# Redesigning an antibody Fv against thioredoxin

The target was thioredoxin from Rhodotorula toruloides.

Target sequence: MTVKVIKDWMGFQNAIHGEKPAIIEFNATWCGPCKSMAPLFAELSDDPAHSSLDFFVCDIDVNEQAAQEVGIRTVPAFMVFKEMTKLEEVMGAQPAALKRLVETHAKA

Starting Fv: VH: QVQLQQSGAELVKPGASVKLSCKASGYTSEVDLYYWVKQRPGQGLEWIGEILPYNGKTNFNEKFKSKATLTVDKSSSTAYMQLSSLTSEDSAVYYCTRWDFREYWGQGTLVTVSA VL: DIQMTQSPASLSVSVGETVTITCRASENIGKSLAWYQQKQGKSPQLLVYATSKLADGVPSRFSGSGSGTQYSLKINSLQSEDFGSYYCQHMSEDTITFGGGTKLEIK

Modelled complex:
Amino acid sequence: MTVKVIKDWMGFQNAIHGEKPAIIEFNATWCGPCKSMAPLFAELSDDPAHSSLDFFVCDIDVNEQAAQEVGIRTVPAFMVFKEMTKLEEVMGAQPAALKRLVETHAKA
Amino acid sequence: QVQLQQSGAELVKPGASVKLSCKASGYTSEVDLYYWVKQRPGQGLEWIGEILPYNGKTNFNEKFKSKATLTVDKSSSTAYMQLSSLTSEDSAVYYCTRWDFREYWGQGTLVTVSA
Amino acid sequence: DIQMTQSPASLSVSVGETVTITCRASENIGKSLAWYQQKQGKSPQLLVYATSKLADGVPSRFSGSGSGTQYSLKINSLQSEDFGSYYCQHMSEDTITFGGGTKLEIK
């Protein structure tokens, strides 16, 4: 419920312009590692300790302009944005790195 | 580098059950998805189902939903598949594989169901 | 459930020829189509994912293409080590489906 879907360019722009930090998972339907990481990302989004982050998912084939803008070269990729600035990223299916990324940017 | 080692060949009687194992070594994690594939002699590949160690969630090919039970032991990095009520149609090689862009496949386990 | 229809079922060809194997989906599957090679007595190996992306270490004589419901694997300048069986595969969020396979025999 707390992971929001980016459906188009405007949705992507709204996600990265927020005053709250936003973490975006870039994925694709053909990506097995994305399928494996999805439950962890959802669980992290539901943890009250992380309520200071907004969580989004962005399919790179649906959102080609956004994927091109951020320079996606592999999926899954997890990027944290605040006020249009990319703060940090994790490339690939790295559970421990994703947990640390969320912990780092969820501190209030 | 991940390696998948499957249990040895099984010769079993109709009506019995068998439990196959697939042990992962090398770097592994609880979010690594395991799936199982059946291949009868001279036949194609059939997906049986999958299990995610992270939460134990399974998905099955409907054909195998009442035939196969999938479990995982996270502490030993071992996935298991139990096949029940065996018939001659269950004689096949069974592969386990890990989902990755390179995909890592076990060597296969031959199950022979013979009276 | 999505069905994958693969053709031809078998093919007998000579080294150096160009081969095309096709796979048809029962509905639009986008880019979610992979190709596997299985040599006799061996486990399958991934060749192509996301319709057209080569897996690591796969020779450039292999290429994948397609969209919607029609997909192809092409092997240019066939080599003797390319014989075996080929399978297409579709993956969704909760299911995986293989095509029926194509047996490639080298004359």

All structures and binding effects described here were computed, not measured. Residues are numbered sequentially along each chain, with H: and L: marking the antibody's heavy and light chains and no prefix marking the target.

1. The first design was H:p.Leu33Phe + H:p.Asp100Glu + H:p.Phe101Tyr + L:p.Lys31Thr. In the starting sequence, H:Leu33 lay against Lys35, H:Asp100 grazed Pro33, H:Phe101 rested on Trp30, and L:Lys31 formed a salt bridge with Asp61. Predicted binding was far worse than that of the parent sequence, and the complex could not be modelled reliably. Threonine cannot form a salt bridge, which may have mattered, but no single change could be blamed.

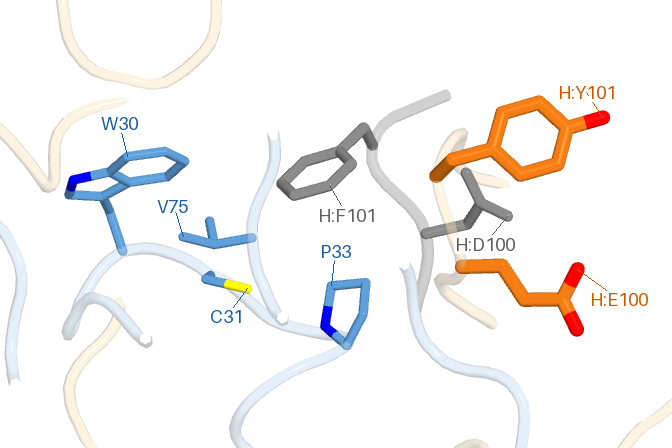
H:p.Phe101Tyr and H:p.Asp100Glu near Trp30, Cys31, Pro33 and Val75, with old side chains in gray, new ones in orange and target residues in blue. These views use one predicted model apiece and draw its polar contacts as dashes; the discussion ignores those that don't recur across predictions.

2. H:p.Asp100His + H:p.Phe101Gln changed two neighbours in CDR-H3, the aspartate that brushed Pro33 and the phenylalanine that met Trp30. Modelling suggested much poorer binding to the target, with no dependable placement of the antibody. The pair removed both a negative charge and a hydrophobic contact, and their effects could not be separated here.

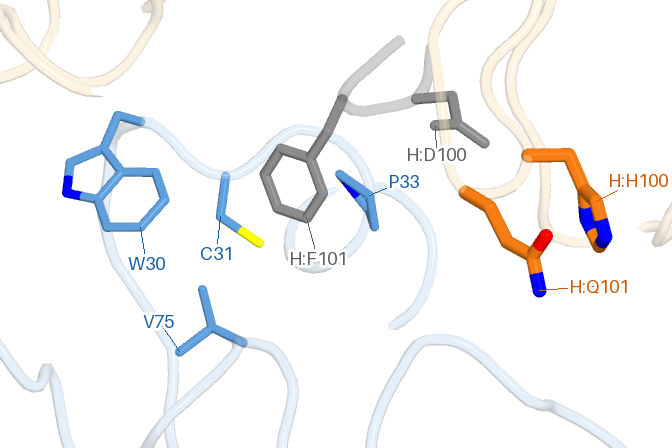
H:p.Phe101Gln and H:p.Asp100His laid onto the parent's pose, with Trp30, Cys31, Pro33 and Val75.

3. Next came H:p.Val31Thr + H:p.Tyr54Phe. H:Val31, in CDR-H1, nestled against Ser36, Met37 and Pro95 and made a backbone hydrogen bond to Ser36. H:Tyr54, in CDR-H2, covered the helical residues Pro39, Leu40 and Glu43 and hydrogen-bonded to Glu43. Introduced together, the changes were a large predicted setback, and the binding position became uncertain. Both roughly preserved shape, so the hydroxyl gained at one site or lost at the other may have been responsible.

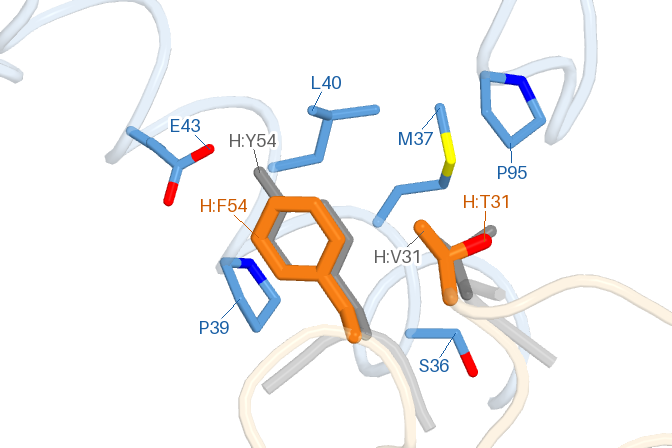
H:p.Val31Thr and H:p.Tyr54Phe with Ser36, Met37, Pro39, Leu40, Glu43 and Pro95.

4. H:p.Tyr54Phe was then tested alone, keeping the ring that lay over Pro39 and Leu40 but removing its hydroxyl. Against the parent sequence, it was predicted to leave the antibody a much poorer binder, with no trustworthy model of the complex. A tyrosine hydroxyl is a good hydrogen-bond donor for a carboxylate, so the likely cost was the bond to Glu43. This change was enough to account for the result of design 3.

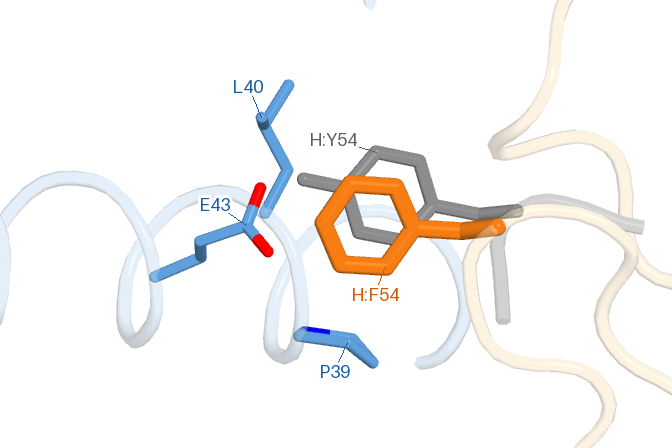
H:p.Tyr54Phe beside Pro39, Leu40 and Glu43.

5. H:p.Leu52Ile + H:p.Tyr54Phe paired the same change with one at H:Leu52, a CDR-H2 residue that sat against Ser36 and Pro39. The combination sharply weakened predicted binding, and the antibody again had no reliable position. Isoleucine evidently did not make up for the missing hydroxyl, though this said little about its own merits.

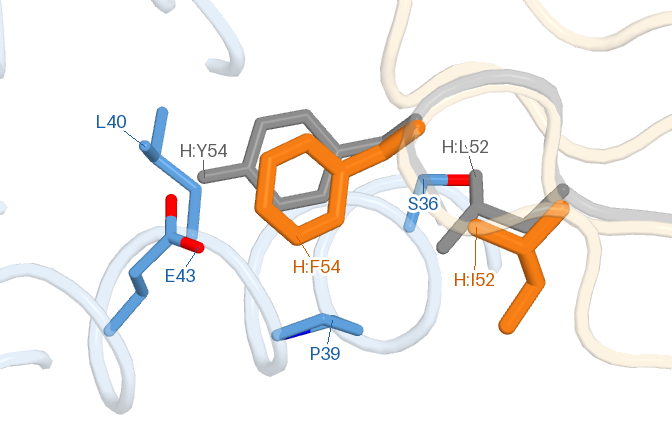
H:p.Tyr54Phe and H:p.Leu52Ile laid onto the parent's pose, with Ser36, Pro39, Leu40 and Glu43.

6. H:p.Val31Thr + H:p.Asp100His replaced the valine facing Ser36, Met37 and Pro95 and the aspartate at the edge of Pro33. Computed binding was far below that of the parent, which was still the starting sequence. No credible complex emerged, so there were no new contacts to explain the drop.

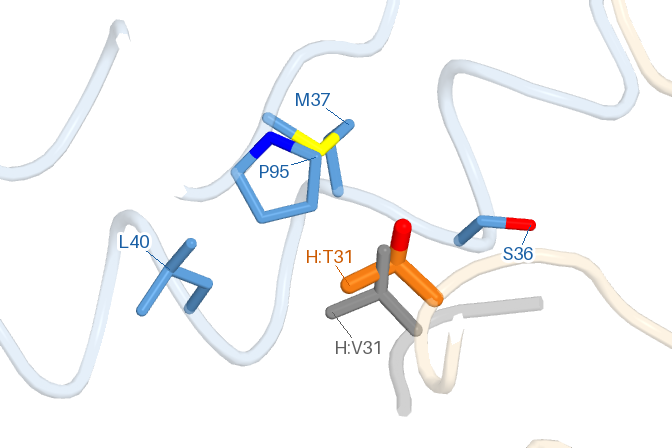
H:p.Val31Thr among Ser36, Met37, Leu40 and Pro95.

7. H:p.Phe101Gln, on its own, put a polar amide in place of the ring that leaned on the target's loop residue Trp30. The calculation suggested poorer binding. The glutamine made no lasting contact with the target, and the backbone hydrogen bond from L:Ser92 to Lys35 also disappeared. In this sequence, the aromatic contact with Trp30 probably helped to steady the interface.

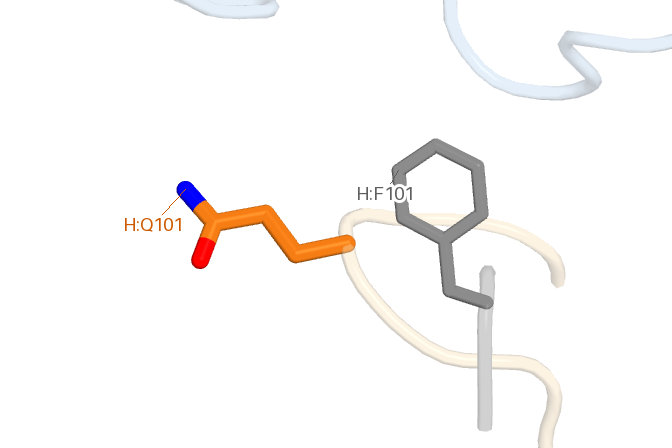
H:p.Phe101Gln, with the parent laid onto the new pose and no target residue close enough to be drawn.

8. This design combined H:p.Val31Thr + H:p.Pro53Thr + H:p.Asp100His + H:p.Phe101Gln. H:Val31 had touched Ser36, Met37 and Pro95, H:Asp100 had skimmed Pro33, and H:Phe101 had met Trp30, while H:Pro53 had no regular contact. Together the changes were a predicted improvement, and the design became the new parent sequence. H:Thr31 lay against Met37, Leu40 and Pro95, H:Gln101 just reached Pro33, and neither H:Thr53 nor H:His100 held a steady contact. Elsewhere, H:Glu30 gained contact with Pro95 and H:Asn55 with Pro39, while L:Ser32 lost touch with Trp30. Three of these changes had fared poorly in smaller sets. Removing the proline may have let CDR-H2 settle differently, but that change was never isolated, so the credit belonged to the combination.

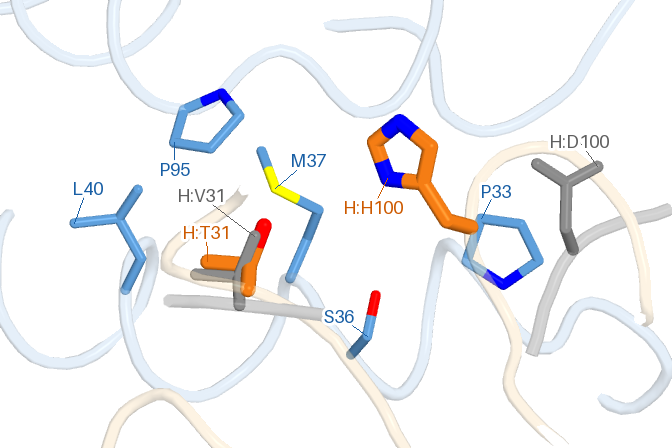
H:p.Val31Thr and H:p.Asp100His with Pro33, Ser36, Met37, Leu40 and Pro95.

9. H:p.Leu52Ile was made in the new parent, where the leucine touched only Pro39. It was predicted to leave the antibody a better binder and was carried forward. The isoleucine reached both Ser36 and Pro39. It has the same size as leucine but branches closer to the backbone, which may have fitted this turn of the helix more snugly. In design 5, any such benefit could have been hidden by the loss of H:Tyr54.

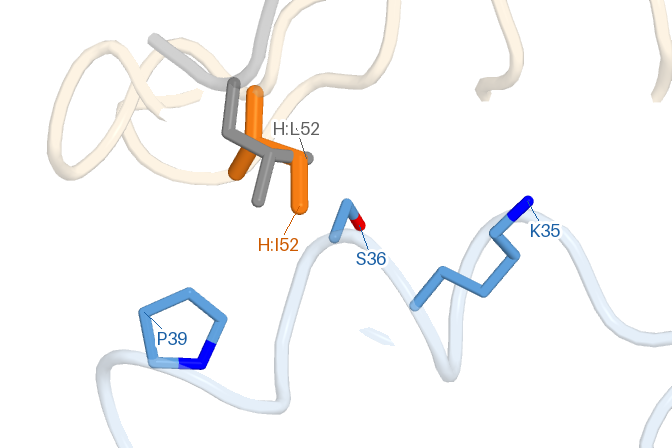
H:p.Leu52Ile beside Lys35, Ser36 and Pro39.

10. L:p.Ser32Asp changed a small CDR-L1 residue that, in the current parent, was back in contact with Trp30. The change weakened predicted binding. The aspartate lay against Thr29 and Trp30 and hydrogen-bonded to Thr29 and the Trp30 backbone, but it also brought a negative charge close to Asp61. That repulsion, perhaps with the cost of stripping water from a carboxylate, seems to have outweighed the new bonds.

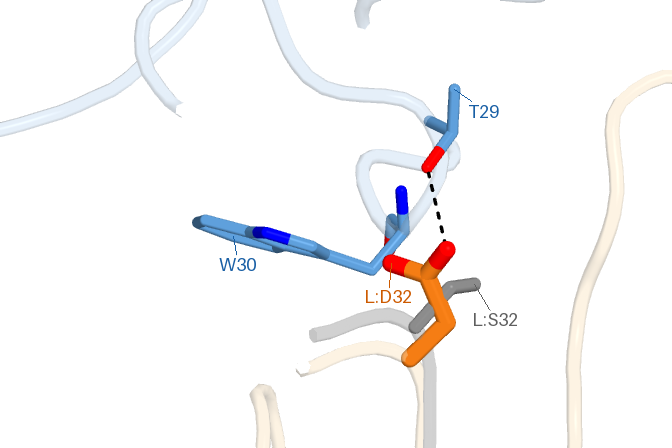
L:p.Ser32Asp next to Thr29 and Trp30.

11. H:p.Ser29Thr + H:p.Tyr54Ser altered a serine on the fringe of Pro95 and the tyrosine spanning Pro39, Leu40 and Glu43. Predicted binding was much worse than the parent's, and the complex was too uncertain to interpret. Serine keeps a hydroxyl but is probably too short to reach Glu43 or cover the helix. Taken with design 4, this suggested that the site needed both ring and hydroxyl, although H:Thr29 may have contributed.

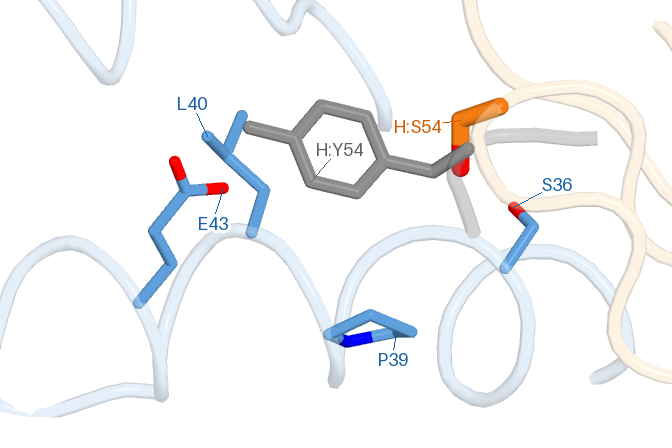
H:p.Tyr54Ser with Ser36, Pro39, Leu40 and Glu43.

12. L:p.Ser32Tyr placed a large aromatic side chain where the serine met Trp30. Modelling pointed to far poorer binding and gave no dependable arrangement of the two proteins. Tyrosine can stack on tryptophan, but there may have been no room here, since L:Tyr49, L:Ala50 and L:Met91 had flanked Trp30 from the start. Together with design 10, this argued for a small, neutral residue.

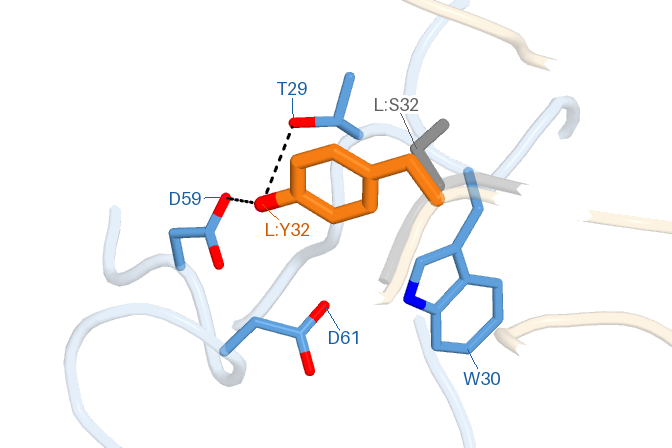
L:p.Ser32Tyr near Thr29, Trp30, Asp59 and Asp61.

13. H:p.Trp99Gly removed the CDR-H3 side chain that lay across Gly32 and Pro33, at the start of the target's helix. The change was a major setback for predicted binding. The glycine made no stable contact, and the antibody shifted on the target. H:Thr31 left Leu40 and met Ala93, hydrogen-bonding to its backbone, and H:His100 reached Cys31, while H:Glu30 lost both Pro95 and its salt bridge to Lys99. Glycine and proline offer an exposed surface well suited to a broad ring, so the tryptophan probably anchored the whole orientation.

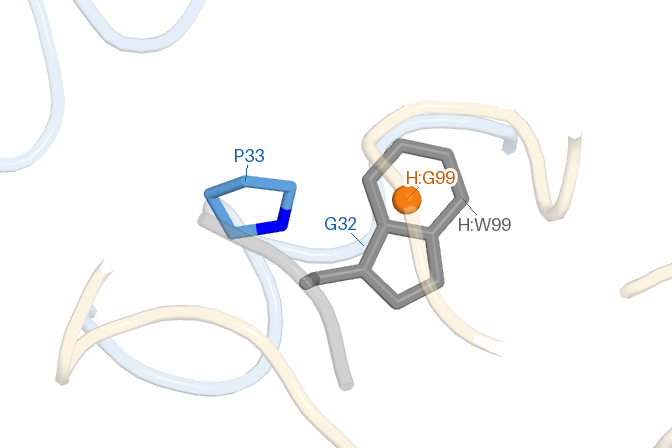
H:p.Trp99Gly opposite Gly32 and Pro33.

14. L:p.Lys31Glu reversed the charge of the CDR-L1 lysine that lay against Asp61 and formed a salt bridge with it. The antibody was predicted to be a far poorer binder than its parent, and its position could not be pinned down. The likely reason was that attraction became repulsion, in line with the apparent cost of an acid at the neighbouring position in design 10.

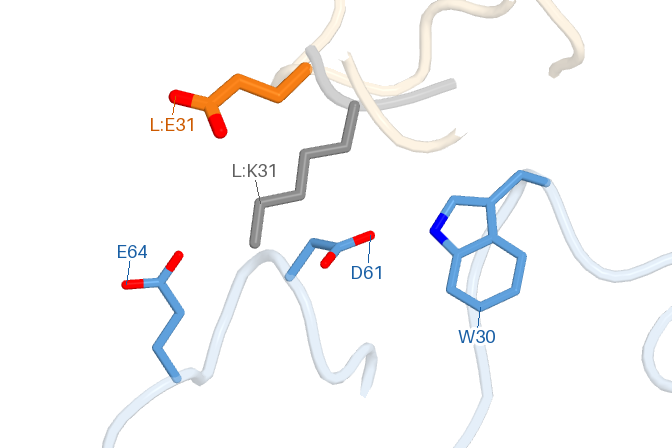
L:p.Lys31Glu with Trp30, Asp61 and Glu64.

15. H:p.Arg102Phe + H:p.Glu103Leu exchanged two charged CDR-H3 residues for hydrophobic ones, at positions that had no steady contact with the target. The pair improved predicted binding, and this design became the parent sequence. Neither new residue settled on the target, although H:Thr31 gained contact with Ser36. The contacts did not really explain the gain. Better support for CDR-H3 within the antibody was one possibility, and neither change was tested alone.

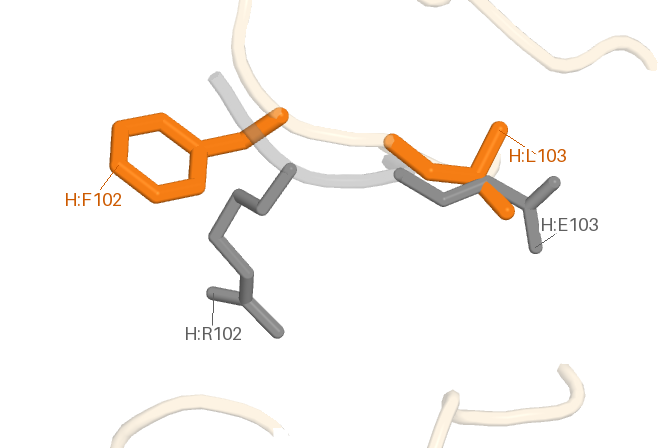
H:p.Arg102Phe and H:p.Glu103Leu, with no target residue near enough to be drawn.

16. H:p.Ser29Gly + H:p.Thr31Arg + H:p.Asn55Asp + H:p.Gln101Phe spanned all three heavy-chain loops. H:Ser29 and H:Gln101 lightly touched Pro95 and Pro33, respectively, and H:Asn55 rested on Pro39. H:Thr31 fitted against Ser36, Met37 and Pro95, with a backbone hydrogen bond to Ser36. Computed binding was far worse than the parent's, with no reliable model of the complex. A long, charged arginine may have been ill suited to a largely nonpolar spot that had accepted valine and threonine, but the other changes could also have been responsible.

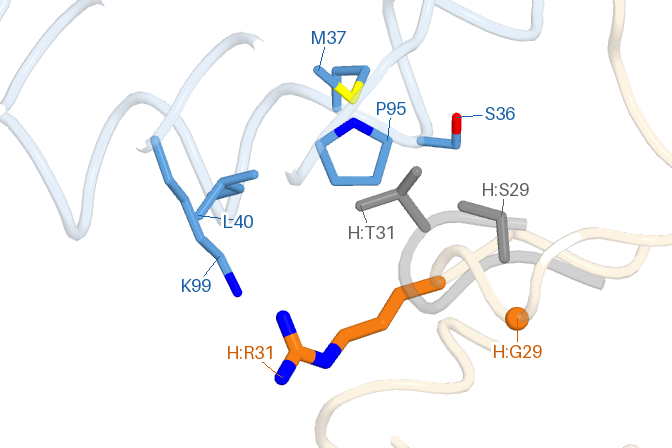
H:p.Thr31Arg and H:p.Ser29Gly laid onto the parent's pose, with Ser36, Met37, Leu40, Pro95 and Lys99.

17. In H:p.Glu30Asp + H:p.Leu33Phe + H:p.Glu50Asp + H:p.His100Tyr, every replaced residue had been touching the target. H:Glu30 met Pro95 and formed a salt bridge with Lys99, H:Glu50 formed one with Lys35, H:Leu33 lay against Gly32 and Lys35, and H:His100 now rested on Ala93. The prediction suggested much poorer binding and left the antibody's placement unresolved. The shorter aspartates may have fallen short of the lysines, or the larger rings may have crowded the interface. H:Phe33 had also appeared in design 1, but never alone.

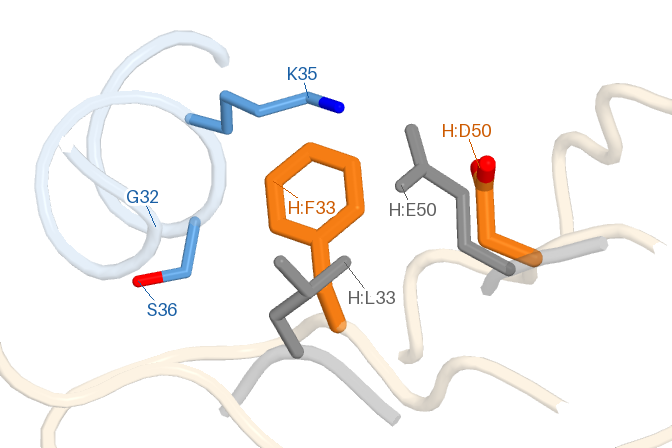
H:p.Leu33Phe and H:p.Glu50Asp laid onto the parent's pose, with Gly32, Lys35 and Ser36.

The best sequence overall was design 15, which carried H:p.Val31Thr + H:p.Leu52Ile + H:p.Pro53Thr + H:p.Asp100His + H:p.Phe101Gln + H:p.Arg102Phe + H:p.Glu103Leu and an unchanged light chain. It was predicted to bind far better than the starting Fv, with moderate confidence in the modelled interface.

Final Fv: VH: QVQLQQSGAELVKPGASVKLSCKASGYTSETDLYYWVKQRPGQGLEWIGEIITYNGKTNFNEKFKSKATLTVDKSSSTAYMQLSSLTSEDSAVYYCTRWHQFLYWGQGTLVTVSA VL: DIQMTQSPASLSVSVGETVTITCRASENIGKSLAWYQQKQGKSPQLLVYATSKLADGVPSRFSGSGSGTQYSLKINSLQSEDFGSYYCQHMSEDTITFGGGTKLEIK

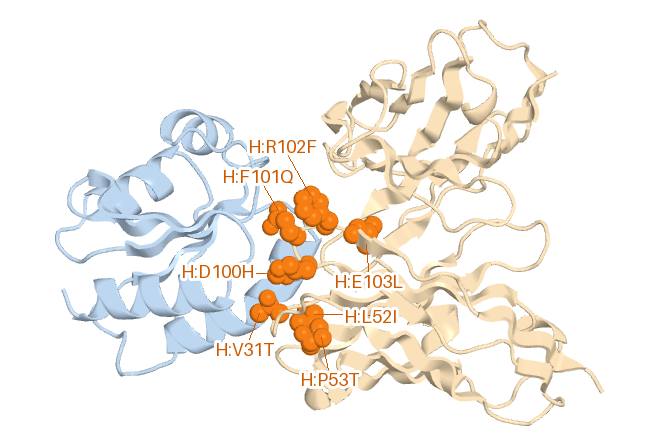
The whole final complex, with the target in pale blue, the antibody in pale orange and the side chains that differ from the start as orange spheres.

For this target, the predictions favored a broad tryptophan at H:99 over Gly32 and Pro33, a tyrosine at H:54 covering Pro39 and Leu40 while hydrogen-bonding to Glu43, and a lysine at L:31 facing Asp61. Single changes at each of these positions caused large predicted losses. They also favored isoleucine at H:52 against Ser36 and Pro39, and a small, neutral residue at L:32 beside Trp30.

With less direct evidence, they favored a compact side chain at H:31 against Ser36, Met37 and Pro95, leucine at H:33, and glutamates at H:30 and H:50 to reach Lys99 and Lys35. The hydrophobic pair at H:102 and H:103 helped as a unit, as did the changes of design 8, some of which fared poorly apart. The modelled results argued against negative charge near Asp61, bulk at L:32, removing the ring at H:99 and giving up the tyrosine's hydroxyl beside Glu43.